# Shaping a nanobody against a MerR family regulator

The target is a MerR family transcriptional regulator from Flavobacterium, or possibly one domain of it. Its site is mostly helical and rich in acidic side chains, mixed with basic residues, a pair of phenylalanines and a short, partly hydrophobic loop.

Target sequence: MSMKRMLSIEEYCKLHGTESKFLLELEQNGLIEIVVENSAHYISVEKLQDLERYRIWHYELNVNIEGIDIIENLLEKQRFFQEEIGRLRNRLGVYESDGDL

Starting nanobody: QVQLQESGGGLVQAGGSLRLSCAASGRLFGFYAMGWYRQAPGKERELVATIKYGDYTKYADSVRGRFTIARDNAKNTVYLQMNSLNPEDTAVYYCNAERSSASSGSTINYWGQGTQVTVSS

Co-folded model of the target and the binder:
């Protein structure tokens, strides 16, 4: 069942000593996605990397939710344009190849 | 969470124009990539236009030159100006708000309920 790749938010919070209110605030800001099933709250295992990064910023570096929002937006903007630069450089390489490689 | 409400759909004659609006509720609207998608009967939902990072726009080939996407961050609203409409543009138009993660590359999407656009010949 595809739900086997989901982790309970209560289990996550217990394992990491994390407040469930923090995860709900992240979800309200579109930083993570929480799935509700049978009155329980879950997060996809594939998205745990995001949650772990936000948890460290918040609890270890004292970044508030608004700061997490700003940092994530800047990082995604940077990734997007780095990929665009790479694509444009590859297109230039096709036209500016000097015959042999 | 972001909630989206489309408006401005309706019946219009071929060659005419419509302007769709999508009002967004929620904090930090400016951090979302906004877009318009459409779904004609019996077809899959397809991208029409997107706008990221204020003014980075993309359009489907079938609408390029006829449709314009714009956003007004002061009003938390994104618009789709549709000119030179033809019957093939008939569809339900959906507003989308997307947020991507830099770490995982995953996306979170929010959708409106849709607004019908019907272009008569």
């Amino acid at each position: 069942m595809s739900m086997k790749r989901m982790l309970s938010i209560e289990e996550y919070c217990k394992l990491h000593g994390t407040e469930s209110k923090f995860l709900l605030e992240l979800e309200q800001n579109g930083l993570i996605e929480i799935v509700v099933e049978n009155s329980a709250h879950y997060i996809s295992v594939e998205k745990l990397q995001d949650l772990e990064r936000y948890r460290i910023w918040h609890y270890e570096l004292n970044v508030n939710i608004e700061g997490i929002d700003i940092i994530e937006n800047l990082l995604e903007k940077q990734r997007f344009f780095q990929e665009e630069i790479g694509r444009l450089r590859n297109r230039l390489g096709v036209y500016e190849s000097d015959g042999d490689l | 969470q972001v909630q989206l409400q489309e408006s401005g759909g309706g019946l219009v004659q071929a060659g005419g124009s419509l302007r769709l609006s999508c009002a967004a509720s929620g904090r930090l609207f400016g951090f979302y990539a906004m877009g318009w998608y459409r779904q004609a009967p019996g077809k899959e939902r397809e991208l029409v236009a997107t706008i990221k990072y204020g003014d980075y726009t993309k359009y489907a080939d079938s609408v390029r030159g006829r449709f314009t996407i714009a956003r007004d961050n002061a009003k938390n609203t994104v618009y789709l100006q549709m000119n030179s409409l033809n019957p093939e543009d008939t569809a339900v138009y959906y507003c989308n708000a997307e947020r991507s993660s830099a770490s995982s590359g995953s996306t979170i999407n929010y959708w409106g309920q849709g607004t019908q656009v019907t272009v008569s010949s």

All structures and binding outcomes here are computed predictions, not measurements. Numbering runs sequentially along each chain, without an antibody scheme. Each design adds substitutions to the template, the best design so far, within its binding loops CDR1, CDR2 and CDR3.

## 1. A102S/S103G

A102S/S103G comes out ahead of the starting nanobody in the prediction and becomes the template. In CDR3, Ser102 lies against target Leu75 and Glu76 as alanine did, while its hydroxyl adds hydrogen bonds to target Arg53 and Glu72. Gly103 gives up the old serine's bond to that arginine. The new polar contacts may explain the gain, but neither substitution is tested alone.

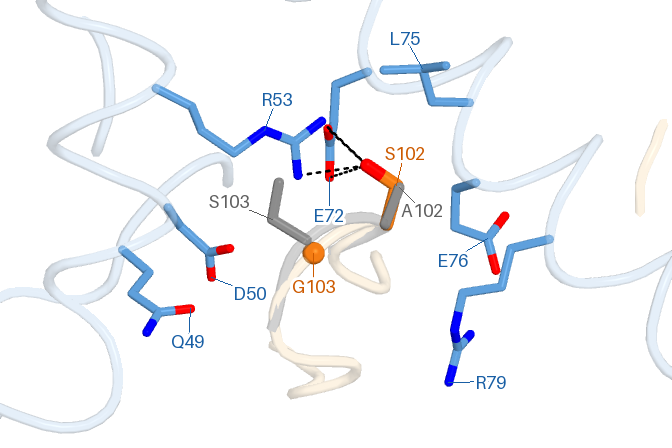
A102S/S103G near Arg53, Glu72 and Glu76, with old side chains gray, new ones orange and target residues blue. Throughout, dashed lines are the polar contacts of just the one model drawn; the description keeps to bonds found in a majority of the models.

## 2. L28F/K52L/Y56I

With L28F/K52L/Y56I, predicted affinity is lower, and the template stays. In the template, Leu28 of CDR1 touches target Asp69, while Lys52 and Tyr56 of CDR2 rest on target Phe80, the tyrosine also hydrogen bonding to target Glu84. The variant cannot be placed reliably, so the cause is unresolved.

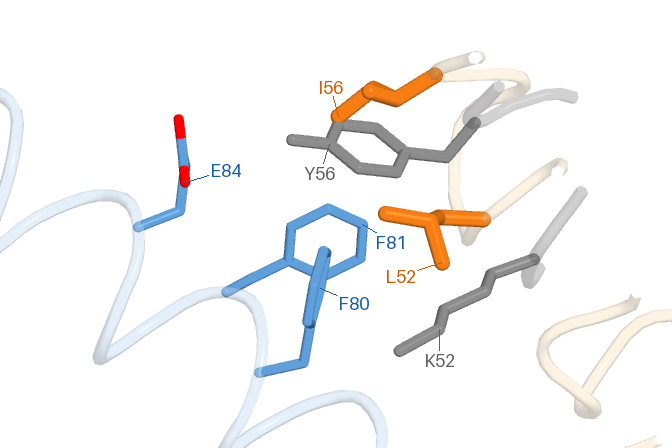
K52L/Y56I beside target Phe80, Phe81 and Glu84.

## 3. R99K/S101D/G103N

R99K/S101D/G103N falls far behind in the prediction and is dropped. The template's Arg99 forms a salt bridge with target Asp69 and hydrogen bonds to the target backbone, a network lysine may be unable to reproduce. Binder Ser101 hydrogen bonds to target Asp50, which would probably repel an aspartate.

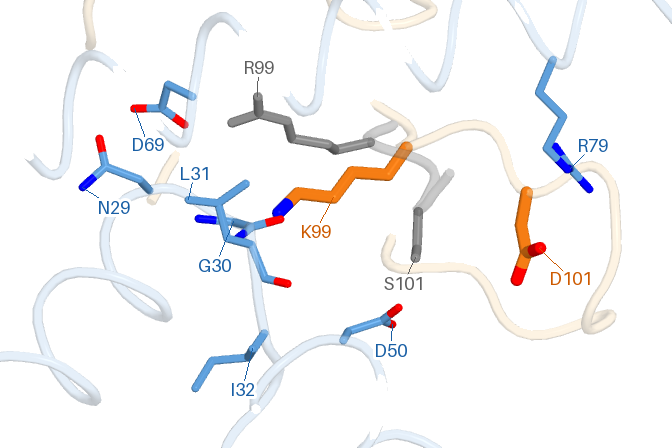
R99K/S101D laid onto the template's pose, near target Asn29, Asp50 and Asp69.

## 4. L28N/S102Y

L28N/S102Y leaves predicted affinity about level, so the template is retained. Asn28 hydrogen bonds to target Asp69, where leucine only made contact. Tyr102 loses serine's side-chain bonds to target Arg53 and Glu72, but keeps the backbone bond and reaches target Arg79. Gains and losses may cancel, and position 102 can evidently accommodate a large ring.

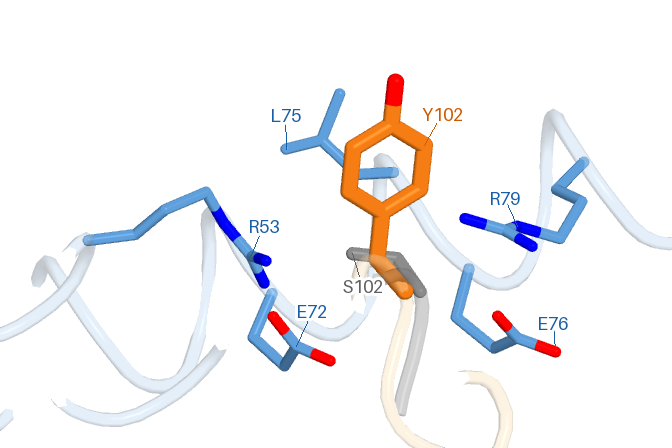
S102Y among target Arg53, Glu72, Leu75, Glu76 and Arg79.

## 5. S100G/S101N/G105E

Predicted affinity is much lower for S100G/S101N/G105E, which is set aside. In the template's CDR3, Ser100 leans on target Glu76, Ser101 bonds to target Asp50, and Gly105 grazes target Arg79. Moving glycines in or out may reshape the loop, and asparagine may be too long to copy serine's bond.

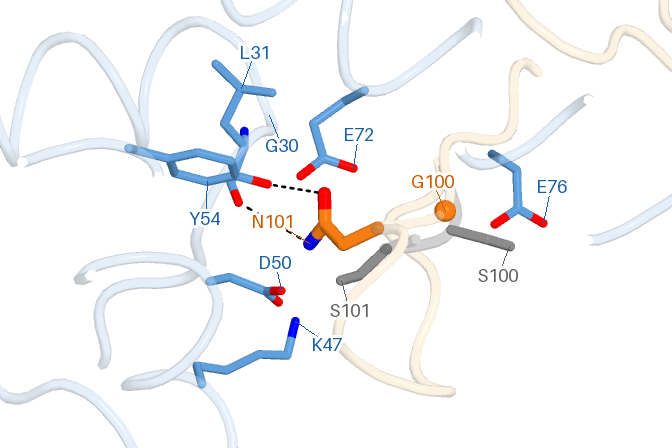
S100G/S101N near target Asp50, Glu72 and Glu76.

## 6. R27T/S101N/Y110E

R27T/S101N/Y110E trails the template by a wide margin in the prediction. Threonine cannot keep the salt bridge from CDR1's Arg27 to target Glu66, and position 110 gains a negative charge where tyrosine skimmed target Glu27. S101N recurs from design 5, which casts suspicion on it without isolating it.

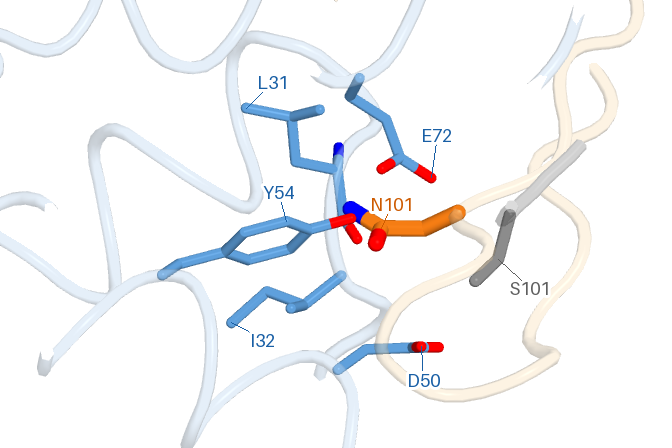
S101N overlaid on the template's pose, near target Asp50 and Tyr54.

## 7. L28N/K52Y/S102K

L28N/K52Y/S102K gives much lower predicted affinity and is not kept. L28N is tolerated in design 4, so the other substitutions are likelier causes. Lys102 would bring a positive charge near target Arg53, the serine's bonding partner, while Tyr52 may fit against target Phe80 less well than lysine.

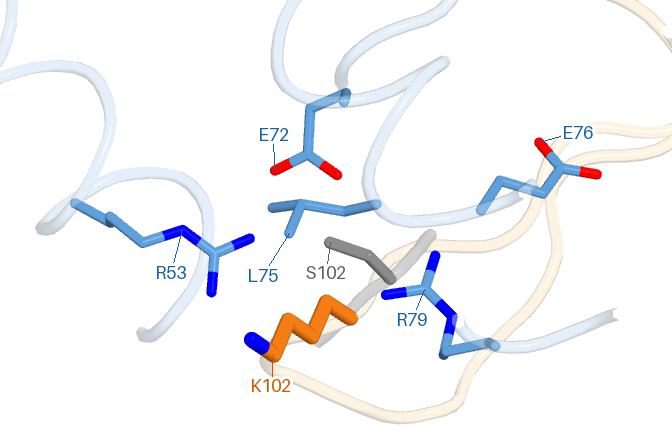
S102K with target Arg53, Glu72 and Arg79.

## 8. L28D/I108L

The prediction puts L28D/I108L far behind, leaving the template unchanged. Asp28 introduces a carboxylate where leucine touched target Asp69, suggesting repulsion. Binder Ile108 lies along the target loop from Gly30 to Glu33, and leucine's different branching could disturb that fit.

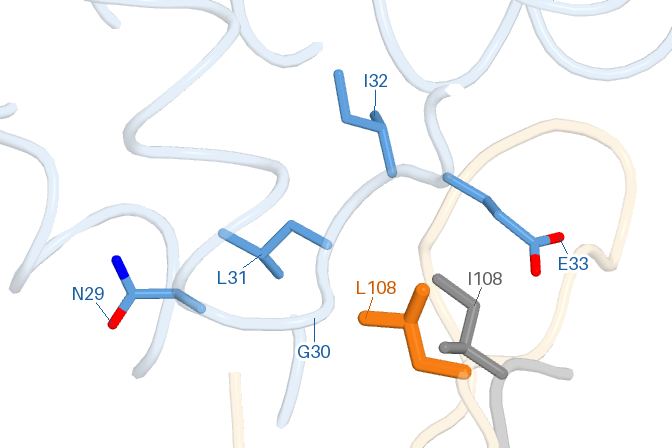
I108L laid onto the template's pose, beside target Gly30, Ile32 and Glu33.

## 9. R27G/Y110I

For R27G/Y110I, predicted affinity is far lower, and the template stands. Glycine removes Arg27's hydrogen bond to target Asn29 and its salt bridge with target Glu66. Binder Tyr110 has only a glancing contact, so losing the arginine seems the likelier cause, although the tyrosine could support the nanobody's own structure.

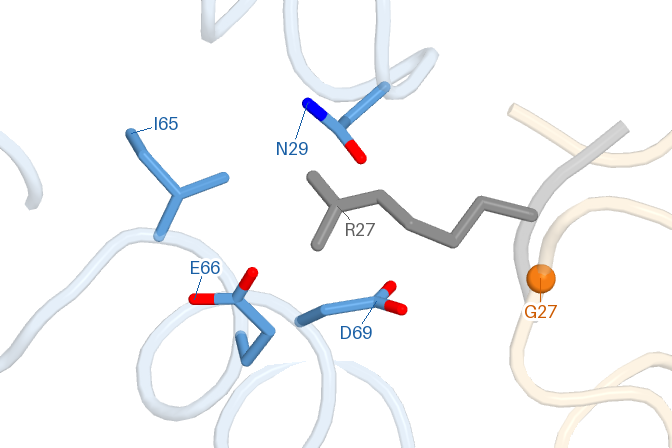
R27G near target Asn29, Glu66 and Asp69.

## 10. L28G/Y53H

L28G/Y53H has higher predicted affinity and is carried forward. In CDR2, His53 preserves tyrosine's hydrogen bond to target Glu76 and its contacts with target Lys77, Phe80 and Phe81, and also settles against that glutamate. Gly28 makes no lasting contact, so leucine's touch on target Asp69 appears dispensable. Either the smaller polar ring or a freer CDR1 could be responsible.

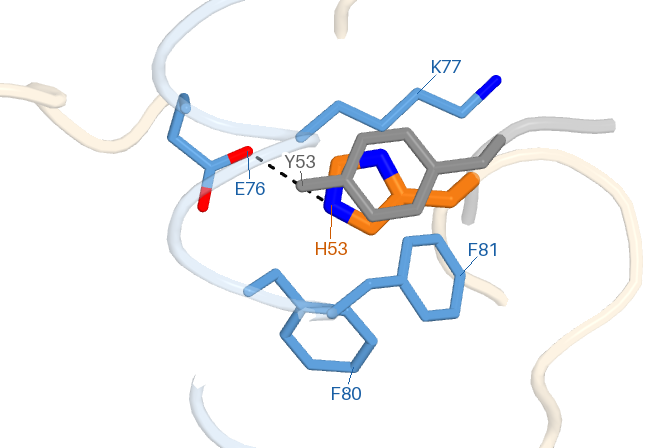
Y53H against target Glu76, Lys77, Phe80 and Phe81.

## 11. H53Q/R99Y/S102I

H53Q/R99Y/S102I comes out far behind the new template in the prediction. Gln53 lacks the ring that met the target's phenylalanines, Tyr99 cannot form a salt bridge with target Asp69, and Ile102 has no hydroxyl for target Arg53 and Glu72. Any of these losses could matter.

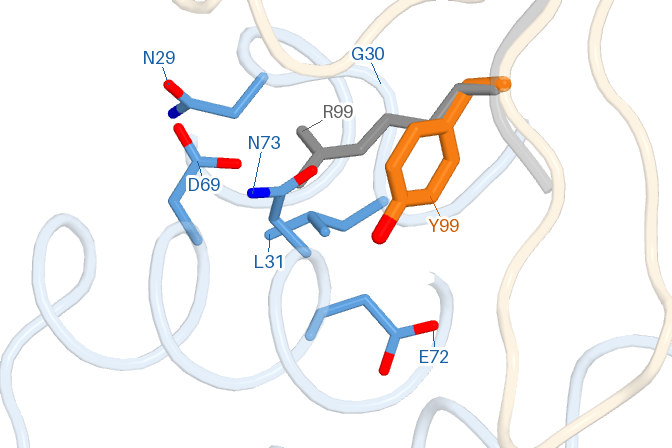
R99Y overlaid on the template's pose, near target Asn29, Asp69 and Asn73.

## 12. Y56H/S100G/S102R

Y56H/S100G/S102R sharply lowers predicted affinity and is discarded. As in design 7, a basic residue replaces Ser102 near target Arg53, and as in design 5, Gly100 may loosen CDR3. His56 also alters a contact with target Phe80, Phe81 and Glu84. No dependable complex emerges to separate these effects.

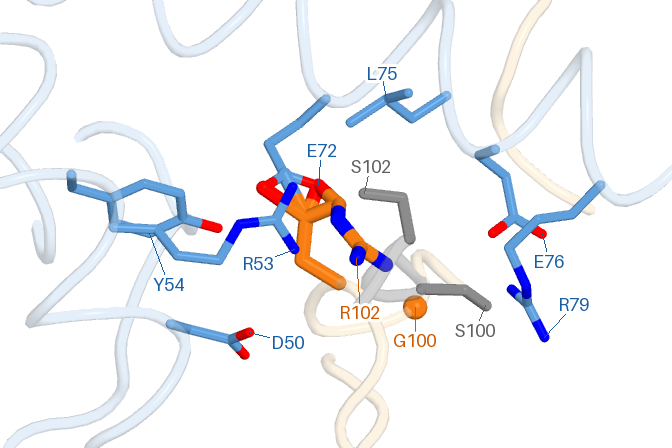
S100G/S102R near target Arg53, Glu72, Glu76 and Arg79.

## 13. A33Y/Y56I/S100R

A33Y/Y56I/S100R moves ahead in the prediction and becomes the template. Where Ala33 of CDR1 made no steady contact, tyrosine reaches target Phe80 and hydrogen bonds to target Glu76 and Arg79. Ile56 still touches target Phe80 and Glu84 but loses the hydrogen bond. Arg100 lies against target Glu76 and Arg79, close to both an opposite and a like charge. Tyr33 is a plausible, unproven source of the gain.

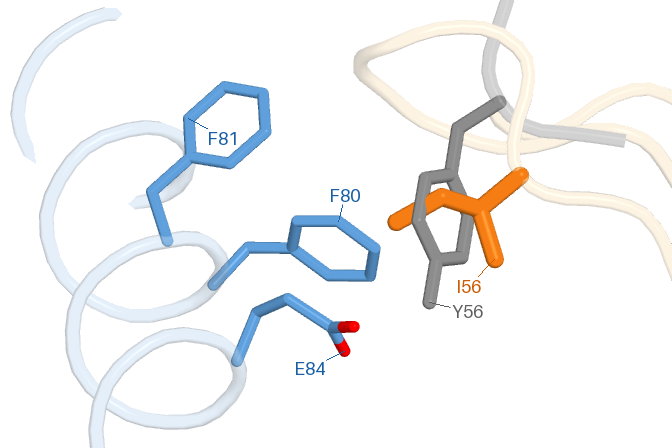
Y56I beside target Phe80, Phe81 and Glu84.

## 14. R27S/K52L/G103D

Predicted affinity is much lower with R27S/K52L/G103D, and the template is kept. Ser27 cannot maintain arginine's salt bridges with target Glu66 and Asp69. Asp103 would add bulk and negative charge near target Asp50 and Glu72. K52L, shared with design 2, may also cost something at target Phe80.

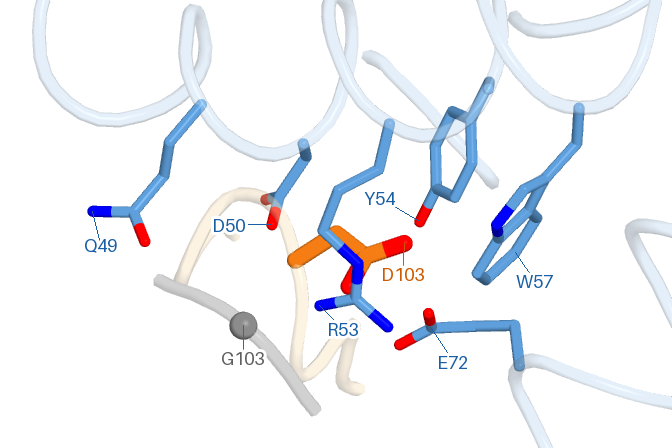
G103D laid onto the template's pose, near target Asp50, Arg53 and Glu72.

## 15. Y33W/S104H/I108V

Y33W/S104H/I108V ends up far behind in the prediction and is not adopted. Tryptophan lacks Tyr33's hydroxyl, histidine may crowd the place where Ser104 bonds to target Asp50, and valine offers the target loop less surface than Ile108. Their separate costs are unknown.

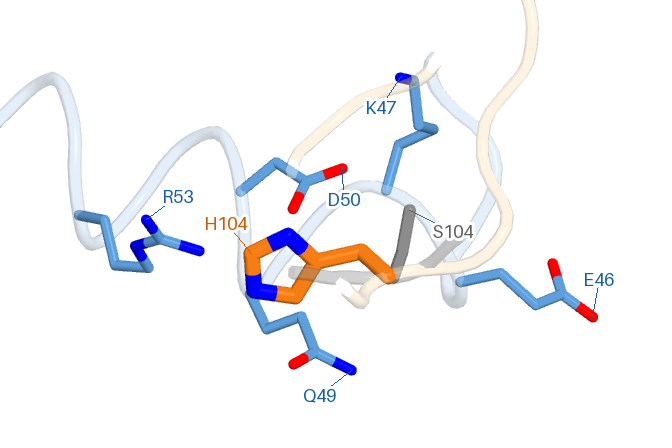
S104H overlaid on the template's pose, near target Lys47, Gln49 and Asp50.

## 16. F31D/T107S

With F31D/T107S, predicted affinity is higher, and both substitutions join the template. Phe31 of CDR1 merely rested on target Asn73, whereas Asp31 also hydrogen bonds to it and forms a salt bridge with target Lys77. Position 107 has no steady contact before or after. The gain therefore probably reflects local charge pairing, even on a largely acidic surface.

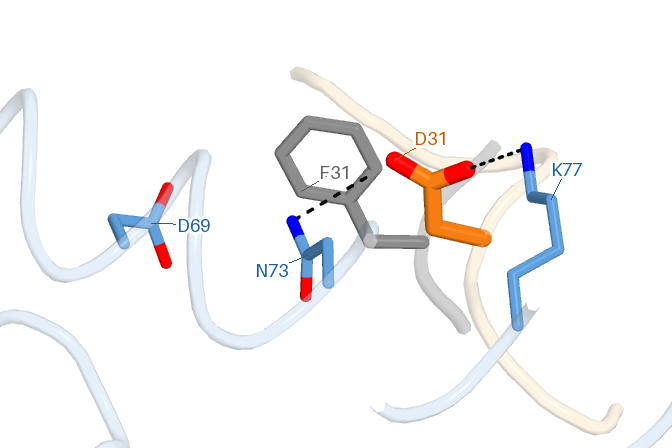
F31D with target Asp69, Asn73 and Lys77.

## 17. G28N/G30S/M34L

G28N/G30S/M34L comes out ahead in the prediction and is kept. None of these CDR1 positions steadily touches the target in either design. Nearby, binder Arg27 gains a hydrogen bond to the backbone of target Gln28, while binder Gln1, Tyr33 and Arg100 lose contacts. The contacts do not clearly explain the result, which may reflect loop shape.

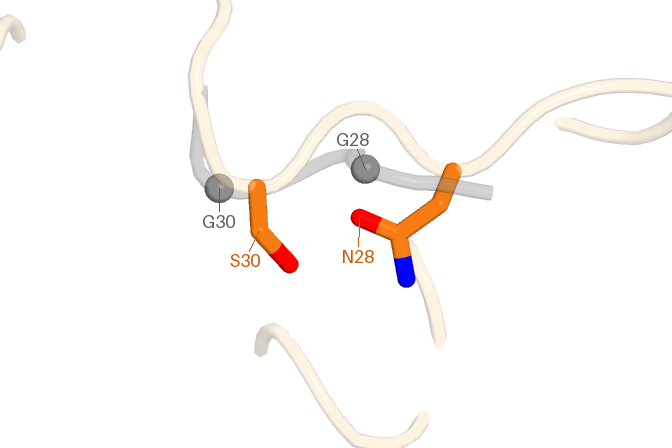
G28N/G30S with the old binder laid onto the new pose and no target residue close enough to draw.

## What the target wants from a binder

Design 17 is the best overall, with far higher predicted affinity than the start. It carries L28N/G30S/F31D/A33Y/M34L/Y53H/Y56I/S100R/A102S/S103G/T107S.

Final nanobody: QVQLQESGGGLVQAGGSLRLSCAASGRNFSDYYLGWYRQAPGKERELVATIKHGDITKYADSVRGRFTIARDNAKNTVYLQMNSLNPEDTAVYYCNAERRSSGSGSSINYWGQGTQVTVSS

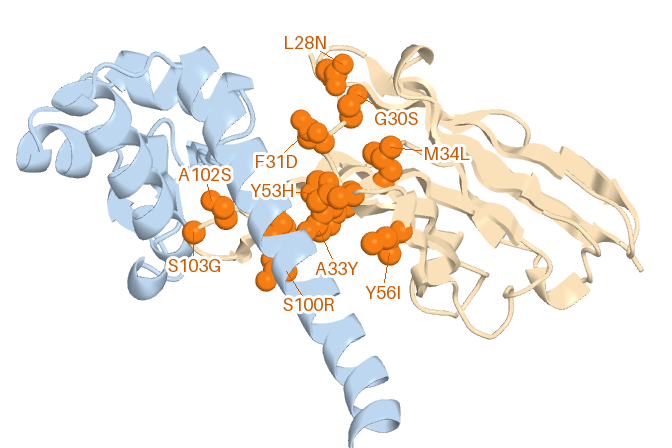
The final complex, with the target pale blue, the binder pale orange and side chains that differ from the start as orange spheres.

The predictions favor a CDR3 with small hydroxyl side chains: Ser101 and Ser104 for target Asp50, and Ser102 for target Arg53 and Glu72. Arg99 pairs with target Asp69, and Ile108 covers the target loop. In CDR1, they favor Arg27 near target Gln28 and Asn29, and an acid at position 31 facing target Lys77. Polar rings at binder positions 33 and 53 bond to target Glu76 and, with Lys52 and Ile56, surround target Phe80.

The predictions argue against replacing binder Arg27, Lys52, Arg99, Ser101 or Ile108. They also disfavor acids at positions 28, 101 and 103, glycine at 100, and basic residues at 102. Since every design combines substitutions, these preferences are inferences, but they suggest a common rule: match each side chain to its immediate neighbors on the target, whatever the site's overall charge.